# Editing a minibinder against a DUF6985 domain-containing protein

The starting design was a 67-residue minibinder that laid its second and third helices against a DUF6985 domain-containing protein from Bacillota.

Target sequence: MNKQKIKIWGRSFDLPVMIKEYDNNGATDVQKDACSKMGDGSILWDSSKDGVEKYIIKNGLKENGIKEVDNIFKYVMPKSIYIPQTSKRTVGILCDYKFDKEHGLAIVFENEKYKKVGLEDIII

Starting binder sequence: GEEIFDKALKETEKSKFTPQQKEDLKANIKFFLNEFEQNSAPEERKEVVDLFKTTHRKMIAIFKKRQ

A model of the two together, with the target as the first chain:
């Protein structure tokens, strides 16, 4: 299975890449471009940190009186990369999410820029 | 091994999901079946199956929430 190395929030991962394909058509040029532009540098992936921490606090920690994230990996663990079939180059990092293990969490990047974070239904 | 993919395909066809949701589920199943068939090492096949189980379950949960 094809894997992509990333460094995100100070940790390195070798993540399997799942590409949305229909039968005999394979990956689109947009999907291939998204894959080739990922790289293994940290600048793109790290740009998500503030958004993900705010999401965790708003949707998971606020009820316990906690307003800060001391270790983001306690709540969000990257597991795979998902490349949807879209008009823009789109990459999702799919994560185990402490507060919703059934649905998981997705960090979405569009055209090599952080876009949004939410449950995995925002990209699946 | 490959029985999990055949079972998932049959369950998808019998399901009450929309035609588009069925197409997306089948596309995901076929992607992982292809990855399974391209890997001969048992540990690599186990990784493919484990990831499939997780992603398939999540897709089903997501699609049910949309109904």
């Amino acid at each position: 299975m094809n894997k992509q190395k990333i460094k995100i929030w100070g940790r390195s991962f070798d993540l399997p890449v799942m590409i949305k394909e229909y039968d005999n058509n394979g990956a689109t040029d947009v999907q291939k471009d998204a894959c080739s532009k990922m790289g293994d540098g940290s600048i793109l992936w790290d740009s998500s940190k503030d958004g993900v921490e705010k999401y965790i606090i708003k949707n998971g920690l606020k009820e316990n009186g906690i307003k800060e994230v001391d270790n983001i990996f306690k709540y969000v663990m990257p597991k795979s990369i998902y490349i949807p079939q879209t008009s823009k180059r789109t990459v999702g990092i799919l994560c185990d999410y402490k507060f919703d293990k059934e649905h998981g969490l997705a960090i979405v990047f569009e055209n090599e820029k952080y876009k949004k974070v939410g449950l995995e239904d925002i990209i699946i | 091994g490959e029985e999990i993919f055949d079972k998932a395909l049959k369950e998808t066809e019998k399901s009450k999901f929309t035609p588009q949701q069925k197409e997306d589920l089948k596309a995901n199943i076929k992607f992982f079946l292809n990855e399974f068939e391209q890997n001969s090492a048992p540990e690599e096949r186990k990784e493919v199956v484990d990831l499939f189980k997780t992603t398939h379950r999540k897709m089903i949960a997501i699609f049910k929430k949309r109904q």

Binder Phe31, Phe32 and Leu51 gathered around the target's Met1 and Met18. Farther along helix 3, binder Lys58, Ile62 and Arg66 met an acidic stretch of the target that included Asp96, Glu120 and Asp121.

All structures and effects on binding described here were computed, and none has been tested experimentally. Each round edited the baseline, the best design up to that point, and was compared with it.

## Round 1: Phe31→Tyr/Ile62→His

This pair was expected to reduce affinity sharply and was dropped. On helix 2, Tyr31 hydrogen-bonded to the backbone of target Val17 but left Met1. On helix 3, His62 bonded to the backbone of target His103 but gave up Ile124, as did binder Arg66. New polar bonds apparently could not offset the lost contacts.

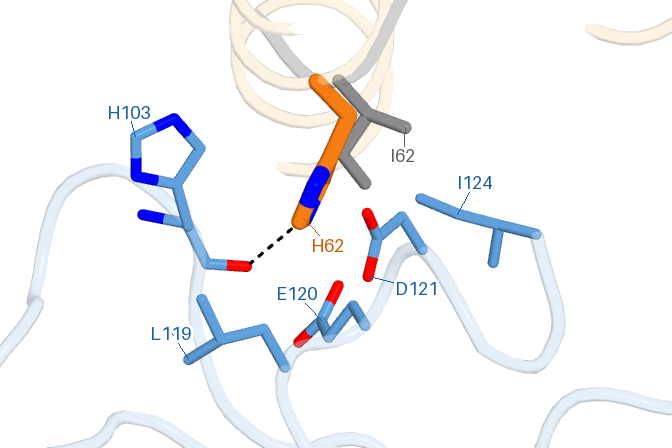
Ile62→His near target His103, Glu120, Asp121 and Ile124, with the old side chain gray, the new one orange and target residues blue. Dashes in these pictures mark polar contacts in a single prediction; the description keeps to bonds found in a majority of the models.

## Round 2: Phe31→Thr

Phe31→Thr ranked far lower, so phenylalanine stayed. Its ring had rested against target Met1 and Met18, whereas the variant could not be placed reliably. Threonine was probably too small and polar to cover this hydrophobic patch.

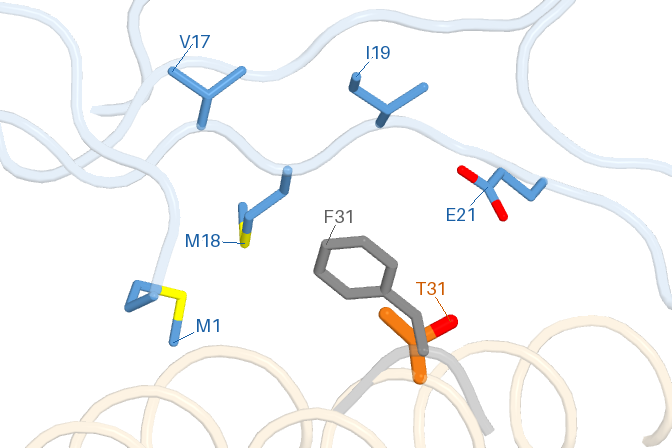
Phe31→Thr beside target Met1, Met18 and Glu21.

## Round 3: Thr55→His

With Thr55→His, the design was expected to be a stronger binder and became the baseline. Threonine on helix 3 had reached only target Met18, while histidine also met Tyr82 and Ile124. The larger ring likely filled spare room between them.

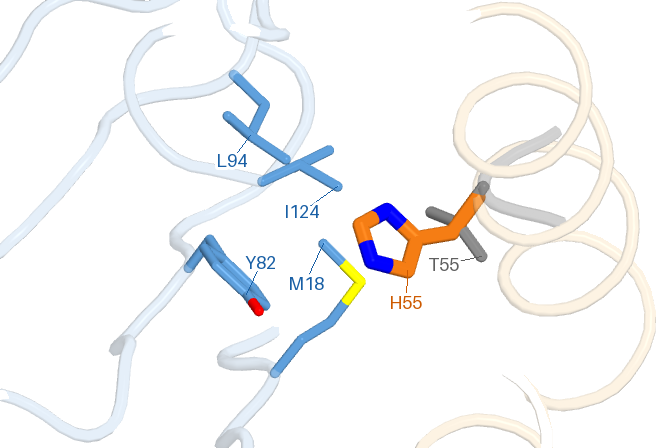
Thr55→His among target Met18, Tyr82, Leu94 and Ile124.

## Round 4: Lys30→Glu/Phe31→Glu/Leu51→Asp/Ile62→Val

These edits ranked much lower and were discarded. The variant's placement was too uncertain to read contacts from. It replaced the lysine paired with target Asp23, put acids where hydrophobic residues had covered target Met1 and Met18, and shortened residue 62. Any of these could have hurt.

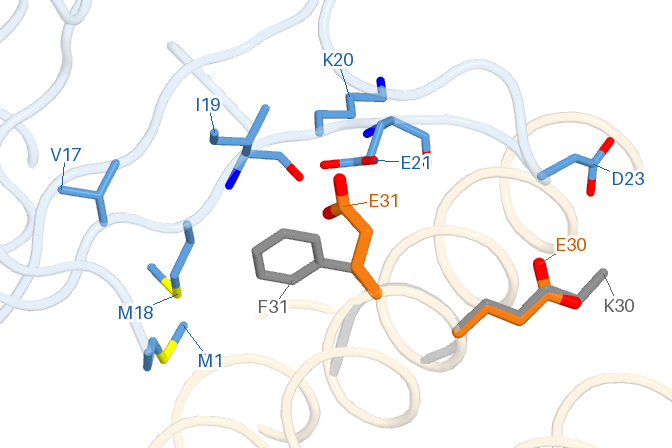
Phe31→Glu and Lys30→Glu near target Met18, Glu21 and Asp23, with the variant laid onto the earlier pose.

## Round 5: Glu35→Arg/Arg57→Asn/Lys65→Glu/Arg66→Ile

The result was expected to be a weaker binder and was set aside. Arg35 stayed against target Met1, and Glu65 gained a hydrogen bond to target His103. However, Asn57 and Ile66 lost the arginines' bonds to the target backbone at Glu102, Asp121 and Ile124, which may have outweighed that gain.

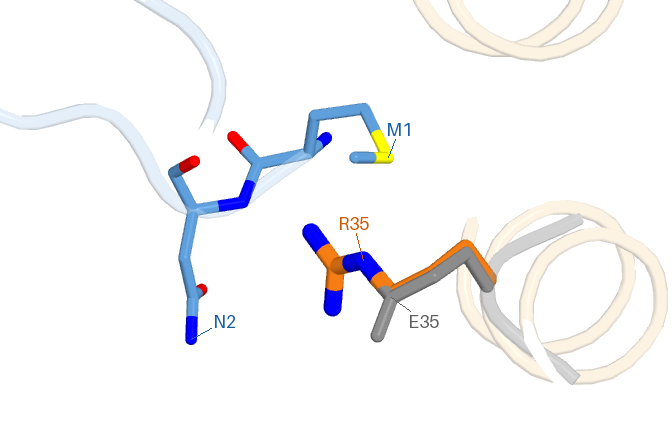
Glu35→Arg beside target Met1 and Asn2.

## Round 6: Val48→Ile/Lys58→Arg

These helix 3 edits were expected to enhance affinity, and both were carried forward. Ile48 kept valine's contact with target Met1. Lys58 had paired with target Glu120; arginine also paired with Asp96, bonded to the backbone of Cys95 and Lys101, and lay along His103 and Gly104. Its broad guanidinium group, able to donate hydrogen bonds in several directions, offered a plausible explanation, although the edits were not separated.

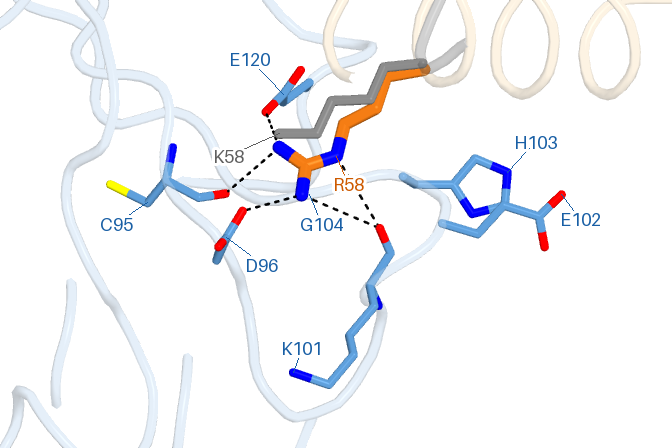
Lys58→Arg among target Cys95, Asp96, Lys101, His103 and Glu120.

## Round 7: Ala41→Asp

Ala41→Asp ranked about level, and the baseline stood. Neither side chain at this binder loop position consistently reached the target, so the added charge probably faced solvent.

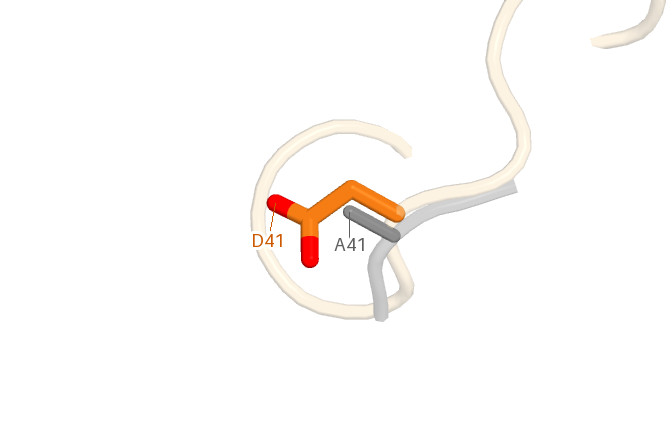
Ala41→Asp, with no target residue near enough to draw.

## Round 8: Ala61→Glu/Phe63→Arg

Together these edits were expected to reduce affinity, and neither was kept. Glu61 placed a negative charge against target Glu102, where alanine had sat. Arg63 traded a glancing contact with target Ile124 for a position near the positive Lys20, which lost its salt bridge to binder Asp24. Repulsion at either site could have contributed.

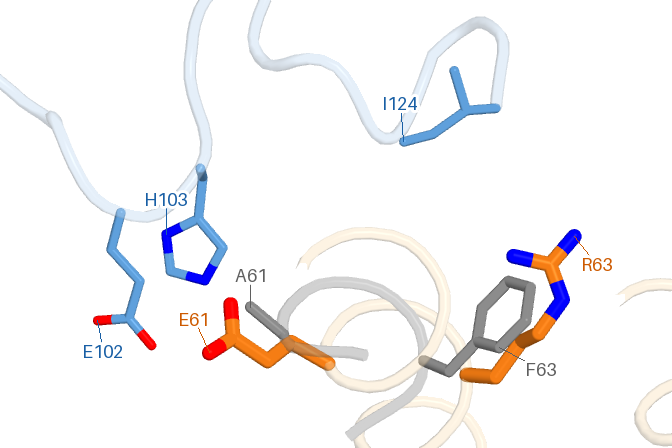
Ala61→Glu and Phe63→Arg near target Glu102, His103 and Ile124.

## Round 9: Ile62→Lys

Ile62→Lys ranked lower and was dropped. Lysine bonded to the backbone of target Asp121 and Ile124, but binder Arg66 lost those same bonds, and isoleucine's contact with target Glu120 disappeared. Despite the nearby acids, this position seemed better served by isoleucine's compact, nonpolar shape.

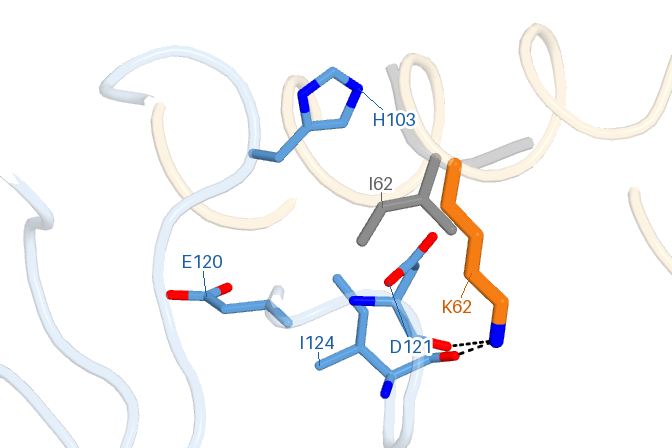
Ile62→Lys beside target Glu120, Asp121 and Ile124.

## Round 10: Phe31→Tyr/Ile62→Leu

This variant was expected to be a weaker binder, leaving the baseline in place. Tyr31 retained phenylalanine's contacts and bonded to the backbone of target Val17 and Ile19. Leu62 retained isoleucine's and added target His103. The contacts did not explain the decline.

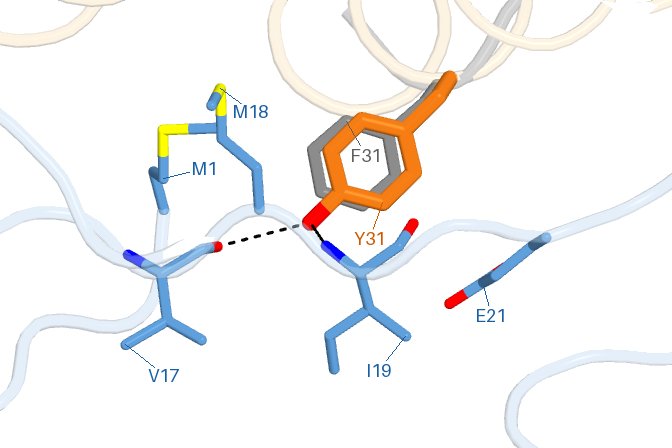
Phe31→Tyr near target Val17, Met18, Ile19 and Glu21.

## Round 11: Arg57→Lys

Arg57→Lys was expected to leave affinity essentially unchanged and was not adopted. Arg57, on helix 3, had no lasting hold on the target in this baseline, and lysine preserved the charge without gaining one.

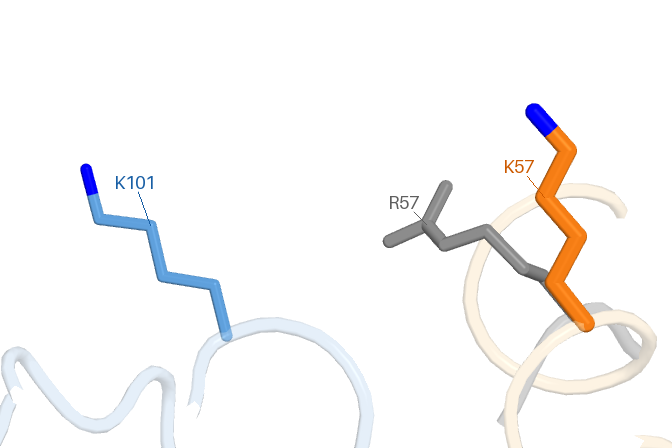
Arg57→Lys near target Lys101.

## Round 12: Glu44→Asp/Arg58→Lys/Met59→Phe/Arg66→Gln

The combination ranked lower and was discarded. Asp44 lost glutamate's bond to the backbone of target Met1, and Gln66 lost arginine's bonds to Asp121 and Ile124. Lys58 held only target Glu120, while Phe59 met Ile124 as methionine had. The shorter polar side chains probably could not reach their former partners.

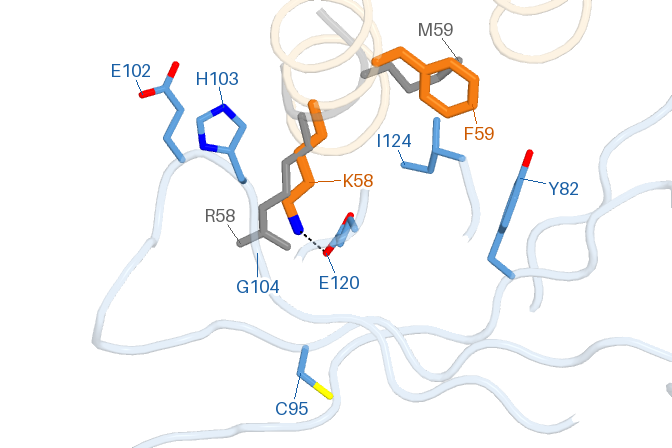
Arg58→Lys and Met59→Phe near target Tyr82, Cys95, Glu120 and Ile124.

## Round 13: Glu23→Ala/Phe32→Met/Asn34→Arg/Glu35→Asn

These helix 2 edits were expected to enhance affinity and all entered the baseline. Ala23 removed a negative charge close to target Asp23. Arg34 formed a salt bridge with target Glu21, where asparagine had been unengaged. Met32 still met target Met1 and Met18, and Asn35 still met Met1. Better charge matching was a likely reason, though no edit could be credited alone.

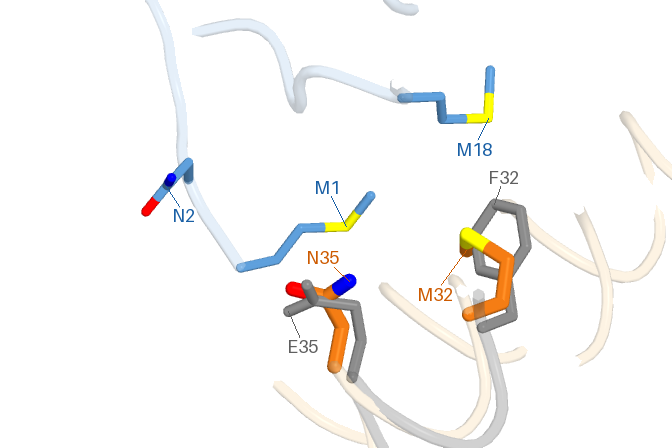
Phe32→Met and Glu35→Asn beside target Met1, Asn2 and Met18.

## Round 14: His55→Thr/Arg58→Lys

Restoring these starting residues gave a design expected to be a weaker binder, so histidine and arginine remained. Thr55 no longer reached target Tyr82 or Ile124. Lys58 kept the salt bridge to target Glu120 but lost Asp96 and the backbone bonds, consistent with the gains in rounds 3 and 6.

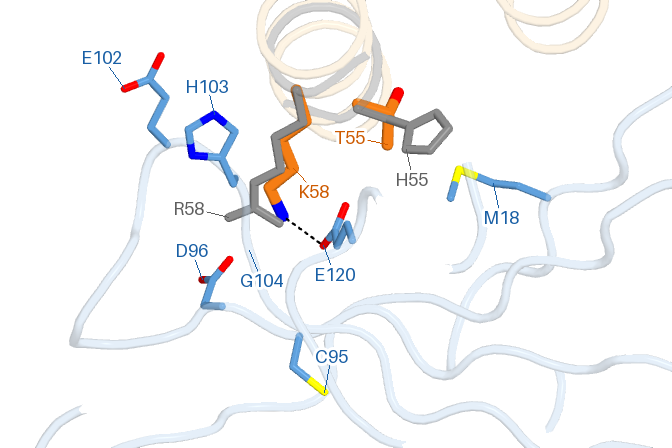
Arg58→Lys and His55→Thr near target Met18, Asp96 and Glu120.

## Round 15: Ala27→Tyr/Asn35→Tyr/Arg58→Lys/Arg66→Lys

A large reduction in affinity was expected from this set, which was dropped. Lys58 kept arginine's salt bridges but not its backbone bonds, and Lys66 only grazed target Asp121 and Ile124. Tyr35 stayed against target Met1. Tyr27 took alanine's place against target Tyr22, which lost its hydrogen bonds to binder Gln20 and Asp24, perhaps through crowding.

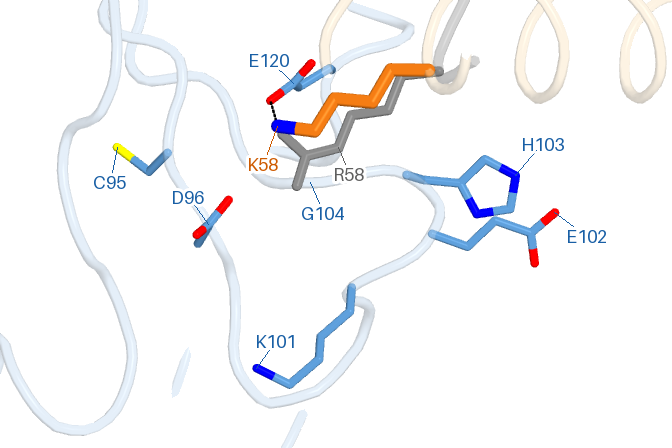
Arg58→Lys among target Cys95, Asp96, Lys101 and Glu120.

## Round 16: Phe31→Val/Asn39→Asp/Leu51→Asp/Ala61→Gly

This design ranked far lower and was not kept. Val31 merely brushed target Val17 and Met18. Asp51 paired with target Lys79 but abandoned leucine's contacts with Met1, Pro16 and Met18. Asp39 and Gly61 lost touch with target Met1 and Glu102, respectively. A salt bridge seemed a poor exchange for so much hydrophobic coverage.

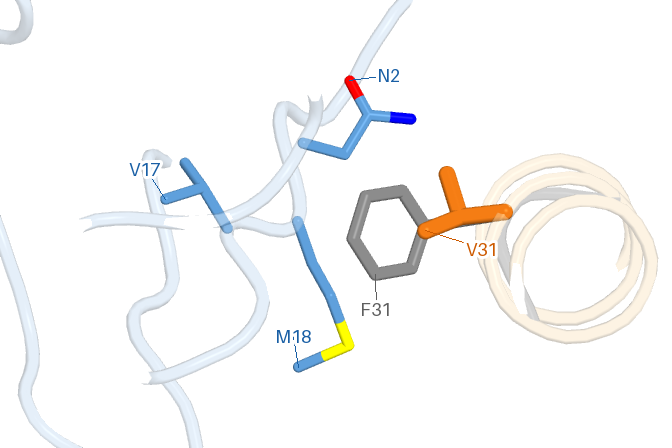
Phe31→Val near target Asn2, Val17 and Met18, with the old binder laid onto the new pose.

## Round 17: Phe31→Tyr

On its own, Phe31→Tyr ranked about the same, and phenylalanine was retained. The ring still covered target Met18, Ile19 and Glu21, and new bonds to the backbone of Val17 and Ile19 brought no evident benefit. This suggested that the position 62 edits drove the declines in rounds 1 and 10, although those baselines differed.

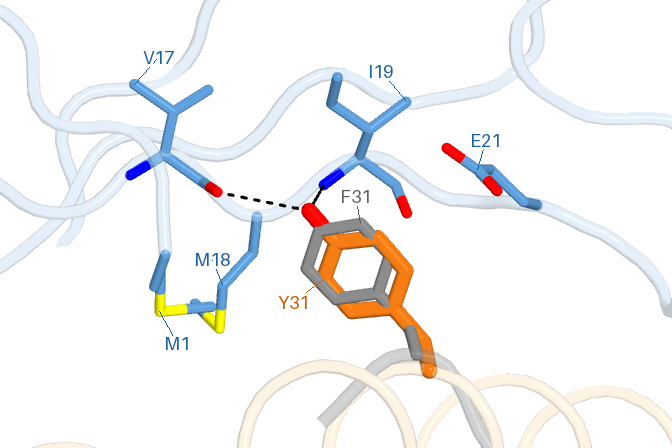
Phe31→Tyr against target Val17, Met18, Ile19 and Glu21.

## Round 18: Phe31→His/Asn35→Phe/Arg58→His/Ala61→Ser

The variant was expected to be a much weaker binder and was discarded. His31 bonded to target Glu21 but left Met18 and Ile19. His58 replaced arginine's salt bridges with hydrogen bonds to target Glu120 and the Glu102 backbone. Phe35 stayed against target Met1, while Ser61 lost Glu102. Histidine probably lacked the hydrophobic surface wanted at 31 and the reach and charge wanted at 58.

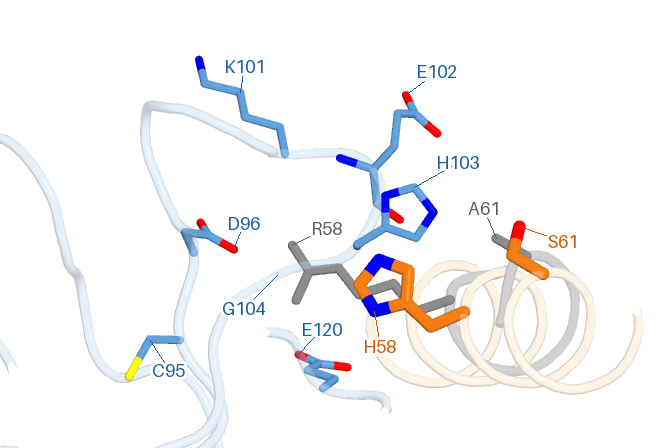
Arg58→His and Ala61→Ser near target Asp96, Glu102, His103 and Glu120.

## The final design

The round 13 design was the best overall and ranked far higher than the start, with a confidently predicted interface. It carried Glu23→Ala/Phe32→Met/Asn34→Arg/Glu35→Asn/Val48→Ile/Thr55→His/Lys58→Arg.

Final binder sequence: GEEIFDKALKETEKSKFTPQQKADLKANIKFMLRNFEQNSAPEERKEIVDLFKTHHRRMIAIFKKRQ

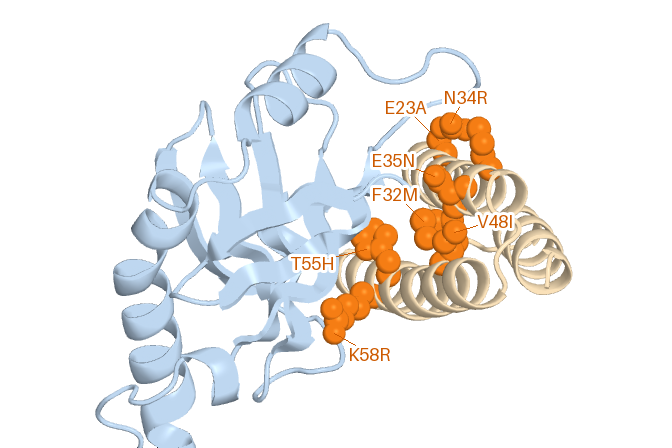
The final complex, with the target pale blue, the binder pale orange and side chains that differ from the start as orange spheres.

## What this target wants from a binder

The predictions favored hydrophobic coverage of target Met1 and Met18: phenylalanine or tyrosine at binder position 31, supported by Met32, Ile48 and Leu51. Histidine at 55 extended that coverage to target Tyr82 and Ile124, and isoleucine was the preferred residue at 62.

For the target's polar surface, they favored arginine at binder 58 and 66, reaching backbone atoms and, at 58, the acids Asp96 and Glu120. Arginine at 34, opposite target Glu21, also featured, along with alanines at 23, 27 and 61. These preferences rested on grouped edits and were less certain.

The predictions argued against small or polar replacements for the ring at binder 31, lysine at 62 and, more tentatively, acids at 51 or 61 and shorter side chains at 58 or 66. Extra hydrogen bonds were no guarantee of a higher rank, especially when they displaced existing contacts.